Student: The target is a DUF86 domain-containing protein from Candidatus Moranbacteria: MRKMEKNDDLYIGHILEAIGKIEGYLGQTSRDDFFRNNLLIDGVARELGIIGEATNCLSQSFKEEHTKIPYRPMIAMRNYLIHEYFGVDDEVVWKTCKEDLPKLKVTLSIFRSEG

The starting nanobody, numbered sequentially, is: DVQLVESGGGLVQPGGSLRLSCAYSGSIYLIDSMDWYRQAPGKERELVAGIRRGLTGYADSTNYADSVKGRFTISRDSAKNTVYLQMNSLKPEDTAVYYCNAVLKRFMSSSNYWGQGTQVTVSS

Predicted starting complex, target first:
Amino acid sequence: MRKMEKNDDLYIGHILEAIGKIEGYLGQTSRDDFFRNNLLIDGVARELGIIGEATNCLSQSFKEEHTKIPYRPMIAMRNYLIHEYFGVDDEVVWKTCKEDLPKLKVTLSIFRSEG
Amino acid sequence: DVQLVESGGGLVQPGGSLRLSCAYSGSIYLIDSMDWYRQAPGKERELVAGIRRGLTGYADSTNYADSVKGRFTISRDSAKNTVYLQMNSLKPEDTAVYYCNAVLKRFMSSSNYWGQGTQVTVSS
Repeated sequence: MRKMEKNDDLYIGHILEAIGKIEGYLGQTSRDDFFRNNLLIDGVARELGIIGEATNCLSQSFKEEHTKIPYRPMIAMRNYLIHEYFGVDDEVVWKTCKEDLPKLKVTLSIFRSEG
Repeated sequence: DVQLVESGGGLVQPGGSLRLSCAYSGSIYLIDSMDWYRQAPGKERELVAGIRRGLTGYADSTNYADSVKGRFTISRDSAKNTVYLQMNSLKPEDTAVYYCNAVLKRFMSSSNYWGQGTQVTVSS
């Protein structure tokens, strides 16, 4: 864990940037097309991992102050993606992107409204 | 999804010990926490003990109901994908069906999975 707590804005920016990349990768892709496209799945998974890593770098004081952000599941997703040697459940990845990321983006955007 | 299989219940005398096991399988890396609950006849289901998965660099954390603190110990063996409830100094009021529960979390959602339960009877 880093000691430079003033860098929390940087890590929030990295998370929002990764969400934007996932949105761009998926575009208008259907669920069935996503499941058939291993390169797309891998690209999305990489960005989800970046989200987890940036979340892990957020200061403890930030995490204690902003309890509505789901830090634990965000960090755990990176561990899930790393530890599944025989493949990731693509449905979990898809649902995270389509159901969870839009809500997370709204939650995090309040920290960037001053920019 | 997660599947939970409980075992280890039985009949025991007051002061005795039992160890309950809950084997879990499926999407196990999405498990945020695992808990033991119990339900005595005519009473509501109550939390007994919980264990929450430690994140990278952190140990698991545990919590206990006041009525069992110091007598029961929850633990996890990740190599065996099993959570244990060691129950010592058992009392008649510990008689209940014990249920294993797993909480799975995705970023903005959570799901609960339950075992079938195992009977624990403490009687003279």

Tutor: Every structure and binding effect here is a computational prediction, with no experimental measurement behind it.

Student: How does a binder carrying L30Q, D32A and L55T compare with the start?

Tutor: In CDR1, L30 rests against target Y80 and V92, and D32 forms a salt bridge with target R72. In CDR2, L55 touches target R72 and I75. The mutant probably binds far worse, and gets no reliable pose. Losing two leucines and a charge pair could explain that, but their effects can't be separated.

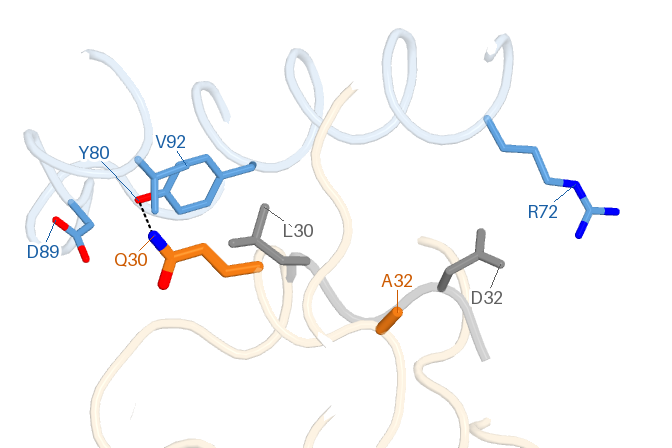
L30Q and D32A near target R72, Y80 and V92, with old side chains gray, new ones orange and target residues blue. Dashes in these pictures mark polar contacts in a single prediction; the discussion ignores those that don't recur across predictions.

Student: Could L30V, Y58D and S109K boost affinity?

Tutor: Besides shortening L30, these replace Y58, which has no steady partner, and S109, which grazes target D100. No, they likely reduce binding. The pose is too uncertain to show why.

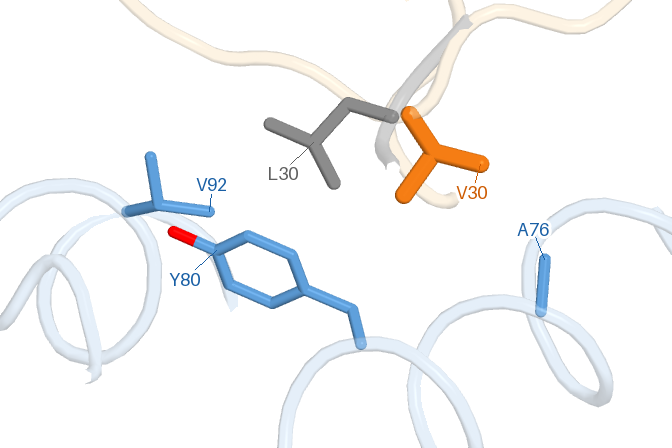
L30V beside target A76, Y80 and V92.

Student: Consider Y29P, L30F and R52N. Do they raise, lower or preserve binding?

Tutor: Y29 lies against target Y80, H83 and E84, next to L30, while R52 sits against target R72. Predicted binding drops sharply, with no dependable pose. Proline may distort CDR1, though any of the three could be responsible.

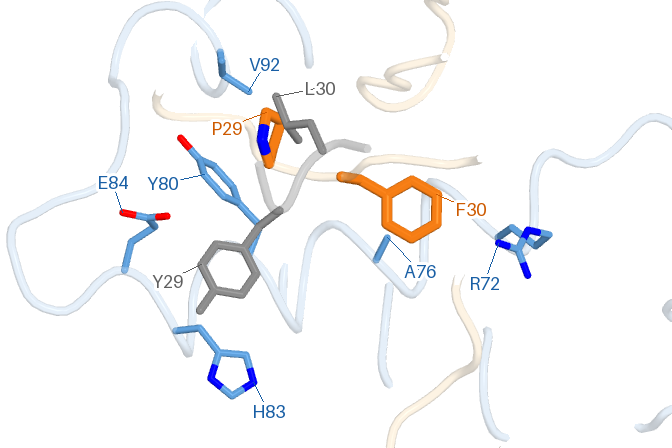
Y29P and L30F, overlaid on the earlier pose, near target Y80, H83, E84 and V92.

Student: Evaluate M108Y for me.

Tutor: M108, in CDR3, touches target P70, D100, K103 and L104. The mutant probably outperforms the start by a wide margin, and becomes the template. Y108 keeps those partners and adds a hydrogen bond involving backbone with D100, while binder F107 trades target I51 for P70. A broad, rigid ring plausibly covers this patch better than flexible methionine.

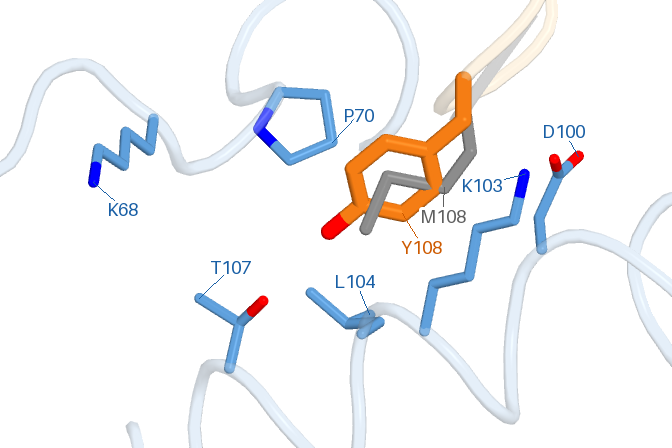
M108Y among target P70, D100, K103 and L104.

Student: Could S27H strengthen binding?

Tutor: S27, in CDR1, only brushes target Y80. No, binding likely stays level, so the template stands. H27 hydrogen-bonds to Y80 and packs against both it and target D89, but binder L30 loses target V92, which may offset the gain.

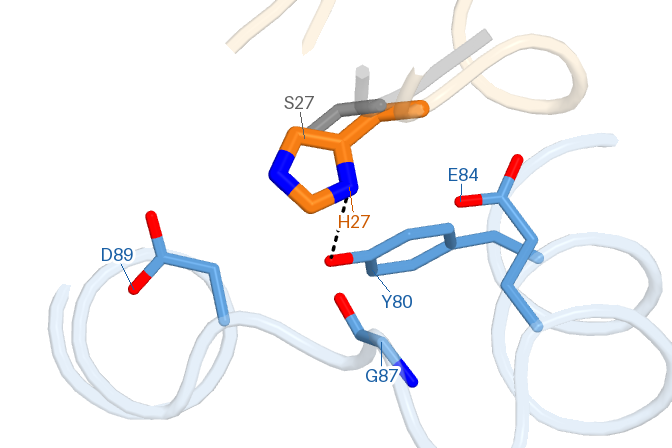
S27H near target Y80, E84 and D89.

Student: Which way does L30I move binding?

Tutor: L30 contacts target Y80 and V92. The mutation is predicted to lower it. I30 touches target M77 and Y80 instead. CDR2 gains contacts, but binder Y29 loses target H83 and E84, and binder K105 loses target P73. Branching nearer the backbone may shift how the loop sits.

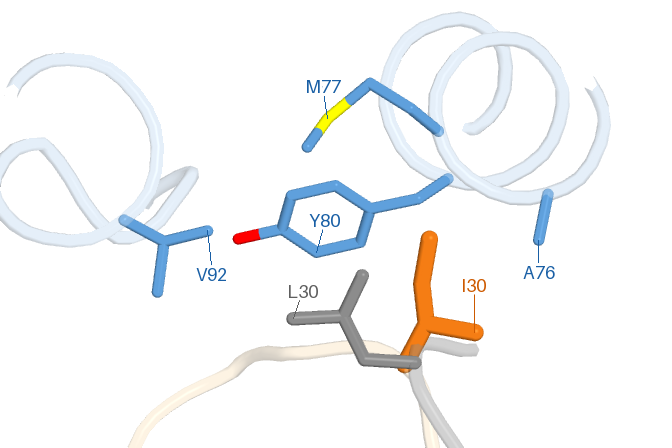
L30I among target M77, Y80 and V92.

Student: How does S27W compare with the template?

Tutor: It replaces the same serine at the edge of target Y80. It probably underperforms badly, and no trustworthy pose emerges. Since histidine fits, tryptophan may simply be too large.

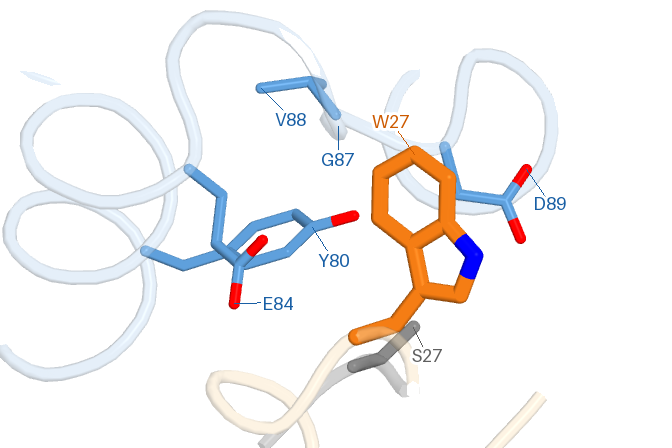
S27W, overlaid on the earlier pose, near target Y80, E84 and D89.

Student: Could L55H, F107R and Y108W improve affinity?

Tutor: L55 touches target R72, and Y108 covers its patch around target D100. F107 fills a largely hydrophobic pocket that includes target P73, M74, M77, L101 and L104. No, binding likely falls steeply, and the pose is unresolved. Burying arginine's charge there is a plausible cause, though it isn't tested alone.

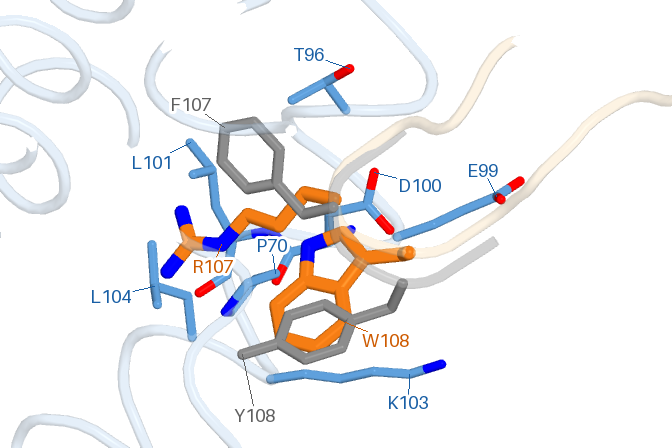
F107R and Y108W, overlaid on the earlier pose, near target P70, D100, L101 and L104.

Student: Consider D32Q. What happens to binding?

Tutor: D32 makes the salt bridge to target R72. Predicted binding is much lower. Q32 finds no steady partner, and binder L30 loses target V92. A neutral amide apparently can't replace this charge pair.

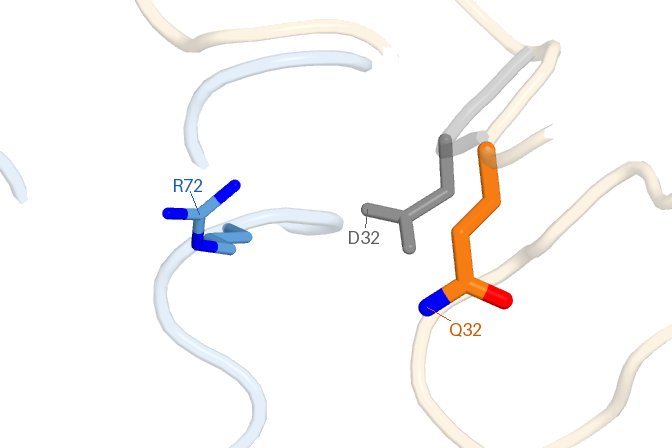
D32Q beside target R72.

Student: Evaluate R52Q against the template.

Tutor: R52 rests on target R72, putting positive charges close together. The mutant probably matches the template and isn't kept. Q52 retains the contact without the charge, suggesting that the repulsion costs little.

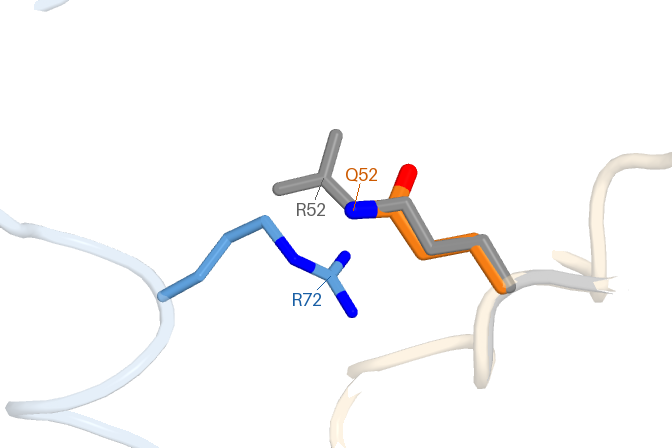
R52Q beside target R72.

Student: Could L55D, R106V and F107Y boost binding?

Tutor: L55 touches target R72, and F107 occupies the pocket. R106 contacts target V92 and K95 and forms salt bridges with target E99 and D100. Yes, they likely do, and this becomes the template. D55 adds a salt bridge to R72, V106 keeps only V92, and Y107 packs against target M74, M77, T96, D100 and L101. The new charge pair may help, but no mutation can be credited alone. R106's salt bridges seem dispensable in this combination.

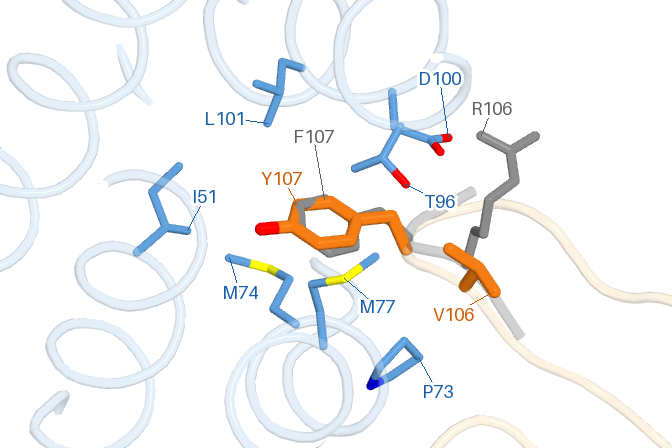
F107Y and R106V near target M74, M77, T96, D100 and L101.

Student: Do Y29S, Y107L and Y108N raise, lower or preserve binding?

Tutor: Y29 now spans target N79, Y80, H83 and E84, while Y107 and Y108 hold the CDR3 side. They lower predicted binding greatly, leaving no credible pose. Removing three rings probably sacrifices too much packing.

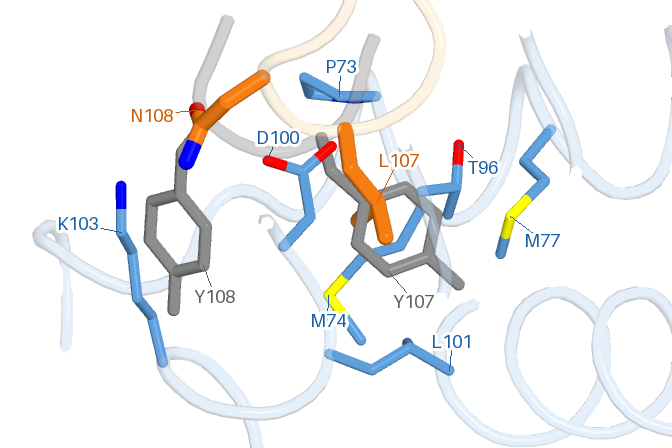
Y107L and Y108N near target M74, M77, D100 and K103.

Student: How does G54P compare?

Tutor: G54, in CDR2, makes only glancing contact with target R72. The mutant probably binds about as well as the template, which stays. P54 is equally peripheral, and the loop seems to tolerate its rigidity.

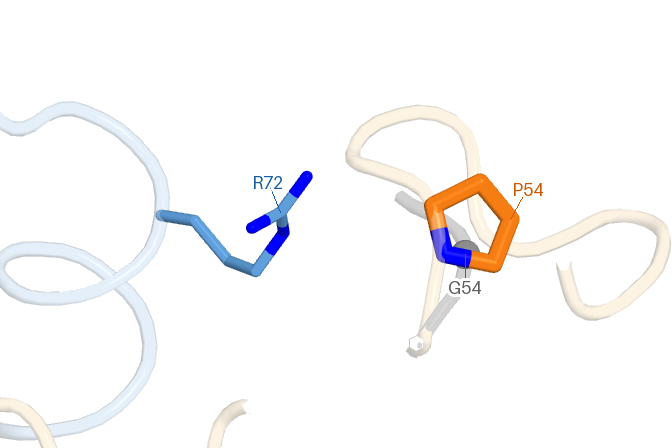
G54P near target R72, with the old binder overlaid on the new pose.

Student: Could D32E, G54E and Y107W increase affinity?

Tutor: D32 pairs with target R72, G54 skims it, and Y107 sits in the pocket. No, they likely reduce it. E32 keeps the salt bridge, E54 stays peripheral, and W107 additionally reaches target L48, I51 and L104, while binder R52 loses R72. The contacts don't clearly explain the decline.

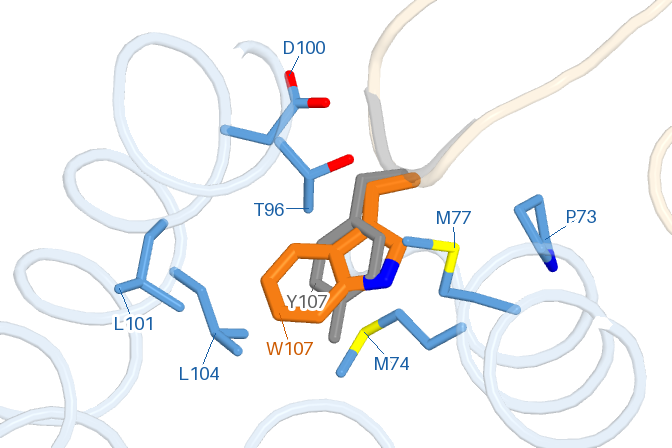
Y107W among target M74, M77, L101 and L104.

Student: Consider D55Q, Y107W and Y108N. Where does binding go?

Tutor: D55 pairs with target R72, Y107 lines the pocket, and Y108 covers target P70, D100, K103 and L104. It is predicted to fall a long way. Q55 forms no salt bridge, and N108 keeps only a hydrogen bond to D100. W107 reaches more of the pocket, but apparently can't make up for those losses.

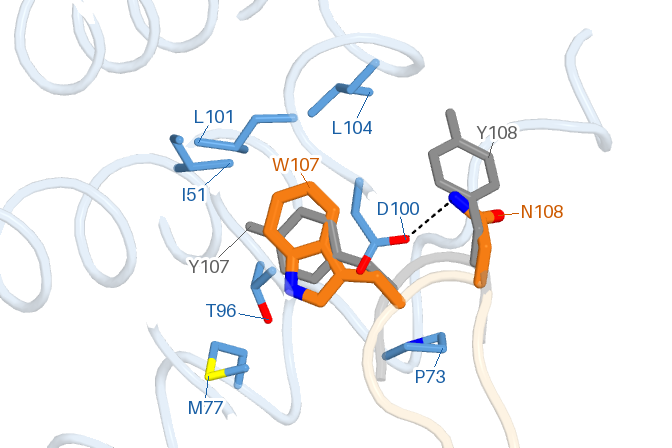
Y107W and Y108N near target I51, M77, D100 and L104.

Student: Evaluate Y108G on its own.

Tutor: Y108 has those same four partners and its hydrogen bond to target D100. The mutant probably falls far short of the template, and has no convincing pose. Glycine removes the side chain and loosens the backbone, which supports Y108 being an anchor.

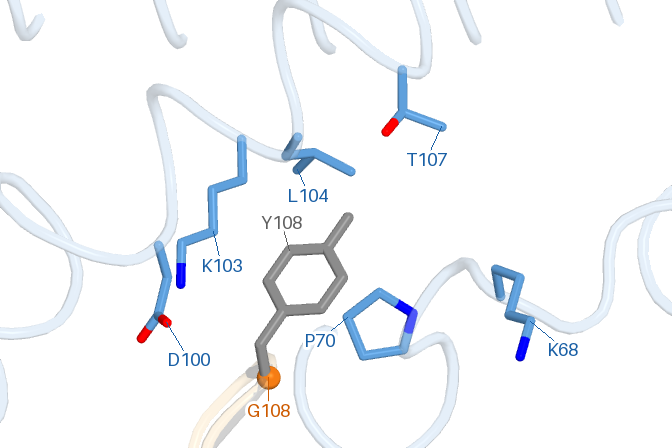
Y108G near target P70, D100, K103 and L104.

Student: Could S27H boost binding on the current template?

Tutor: Here S27 touches target Y80 and E84 and hydrogen-bonds to E84. Yes, it likely does, and it joins the template. H27 hydrogen-bonds to Y80, packs against Y80 and target D89, and has a backbone-mediated bond with E84. Binder L30 has already lost target V92 in this template, so histidine's contacts may now come without that cost.

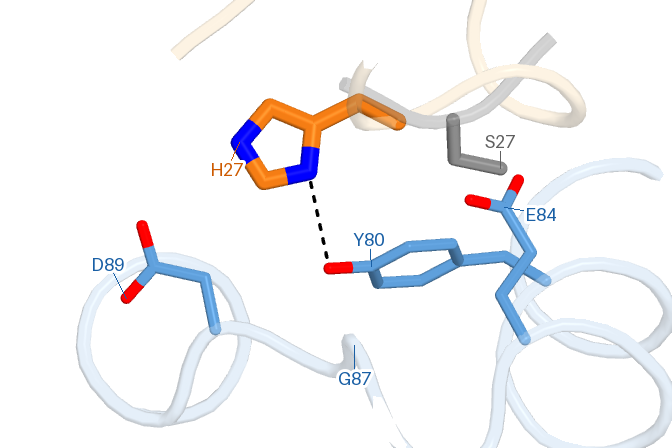
S27H near target Y80, E84 and D89.

Student: Consider I28G, D32W and G54E. Is binding raised, lowered or preserved?

Tutor: I28 has a backbone hydrogen bond with target E84, D32 pairs with target R72, and G54 lies at its edge. Predicted binding is lowered heavily. W32 leans on target R72 and P73 without a salt bridge, and E54 hardly engages. Binder residues 27 to 29 lose their backbone bonds with E84, and H27 its bond to target Y80. The lost charge and a looser CDR1 may both contribute.

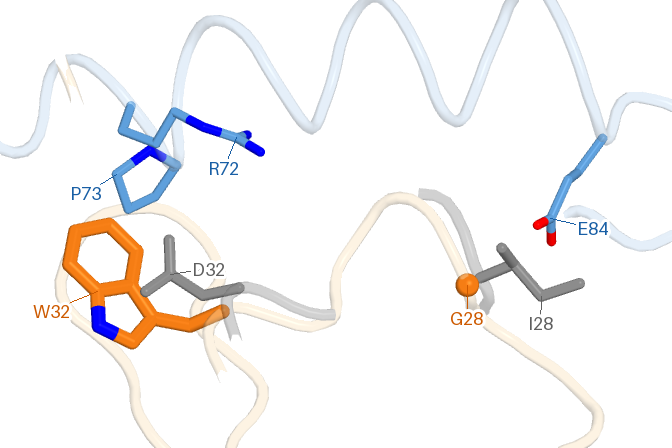
D32W and I28G near target R72, P73 and E84.

Student: Which design is best overall?

Tutor: The one carrying S27H, L55D, R106V, F107Y and M108Y, with a confidently modelled interface and far better predicted binding than the start: DVQLVESGGGLVQPGGSLRLSCAYSGHIYLIDSMDWYRQAPGKERELVAGIRRGDTGYADSTNYADSVKGRFTISRDSAKNTVYLQMNSLKPEDTAVYYCNAVLKVYYSSSNYWGQGTQVTVSS

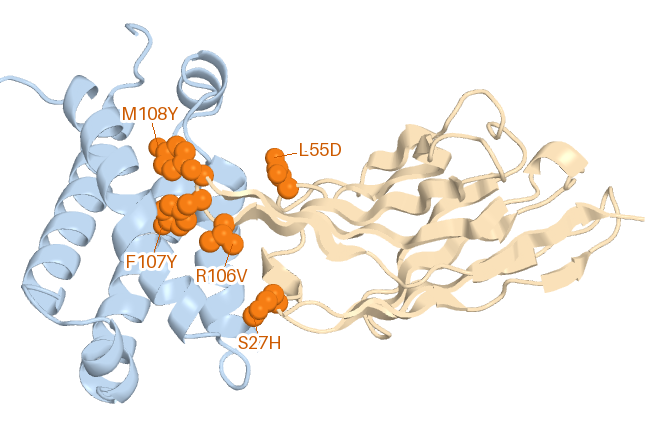
The final complex, with the target pale blue, the binder pale orange and side chains that differ from the start as orange spheres.

Student: So what does this target want from a binder?

Tutor: In CDR3, the predictions favor tyrosine at 108, across target P70, D100, K103 and L104, and phenylalanine or tyrosine at 107, against target M74, M77 and L101. At target R72 they favor aspartate at binder position 32; a second aspartate at 55 also fits, though its own contribution is untested. Around target Y80 and E84, they favor keeping Y29, L30 and CDR1's backbone hydrogen bonds, with histidine at 27 helping in the right background. Binder positions 52 and 54 look more forgiving.

They argue against neutralizing D32, shrinking Y108, or putting isoleucine at 30 or tryptophan at 27. Arginine or tryptophan at 107 and replacements for Y29 also fare poorly, though only alongside other mutations.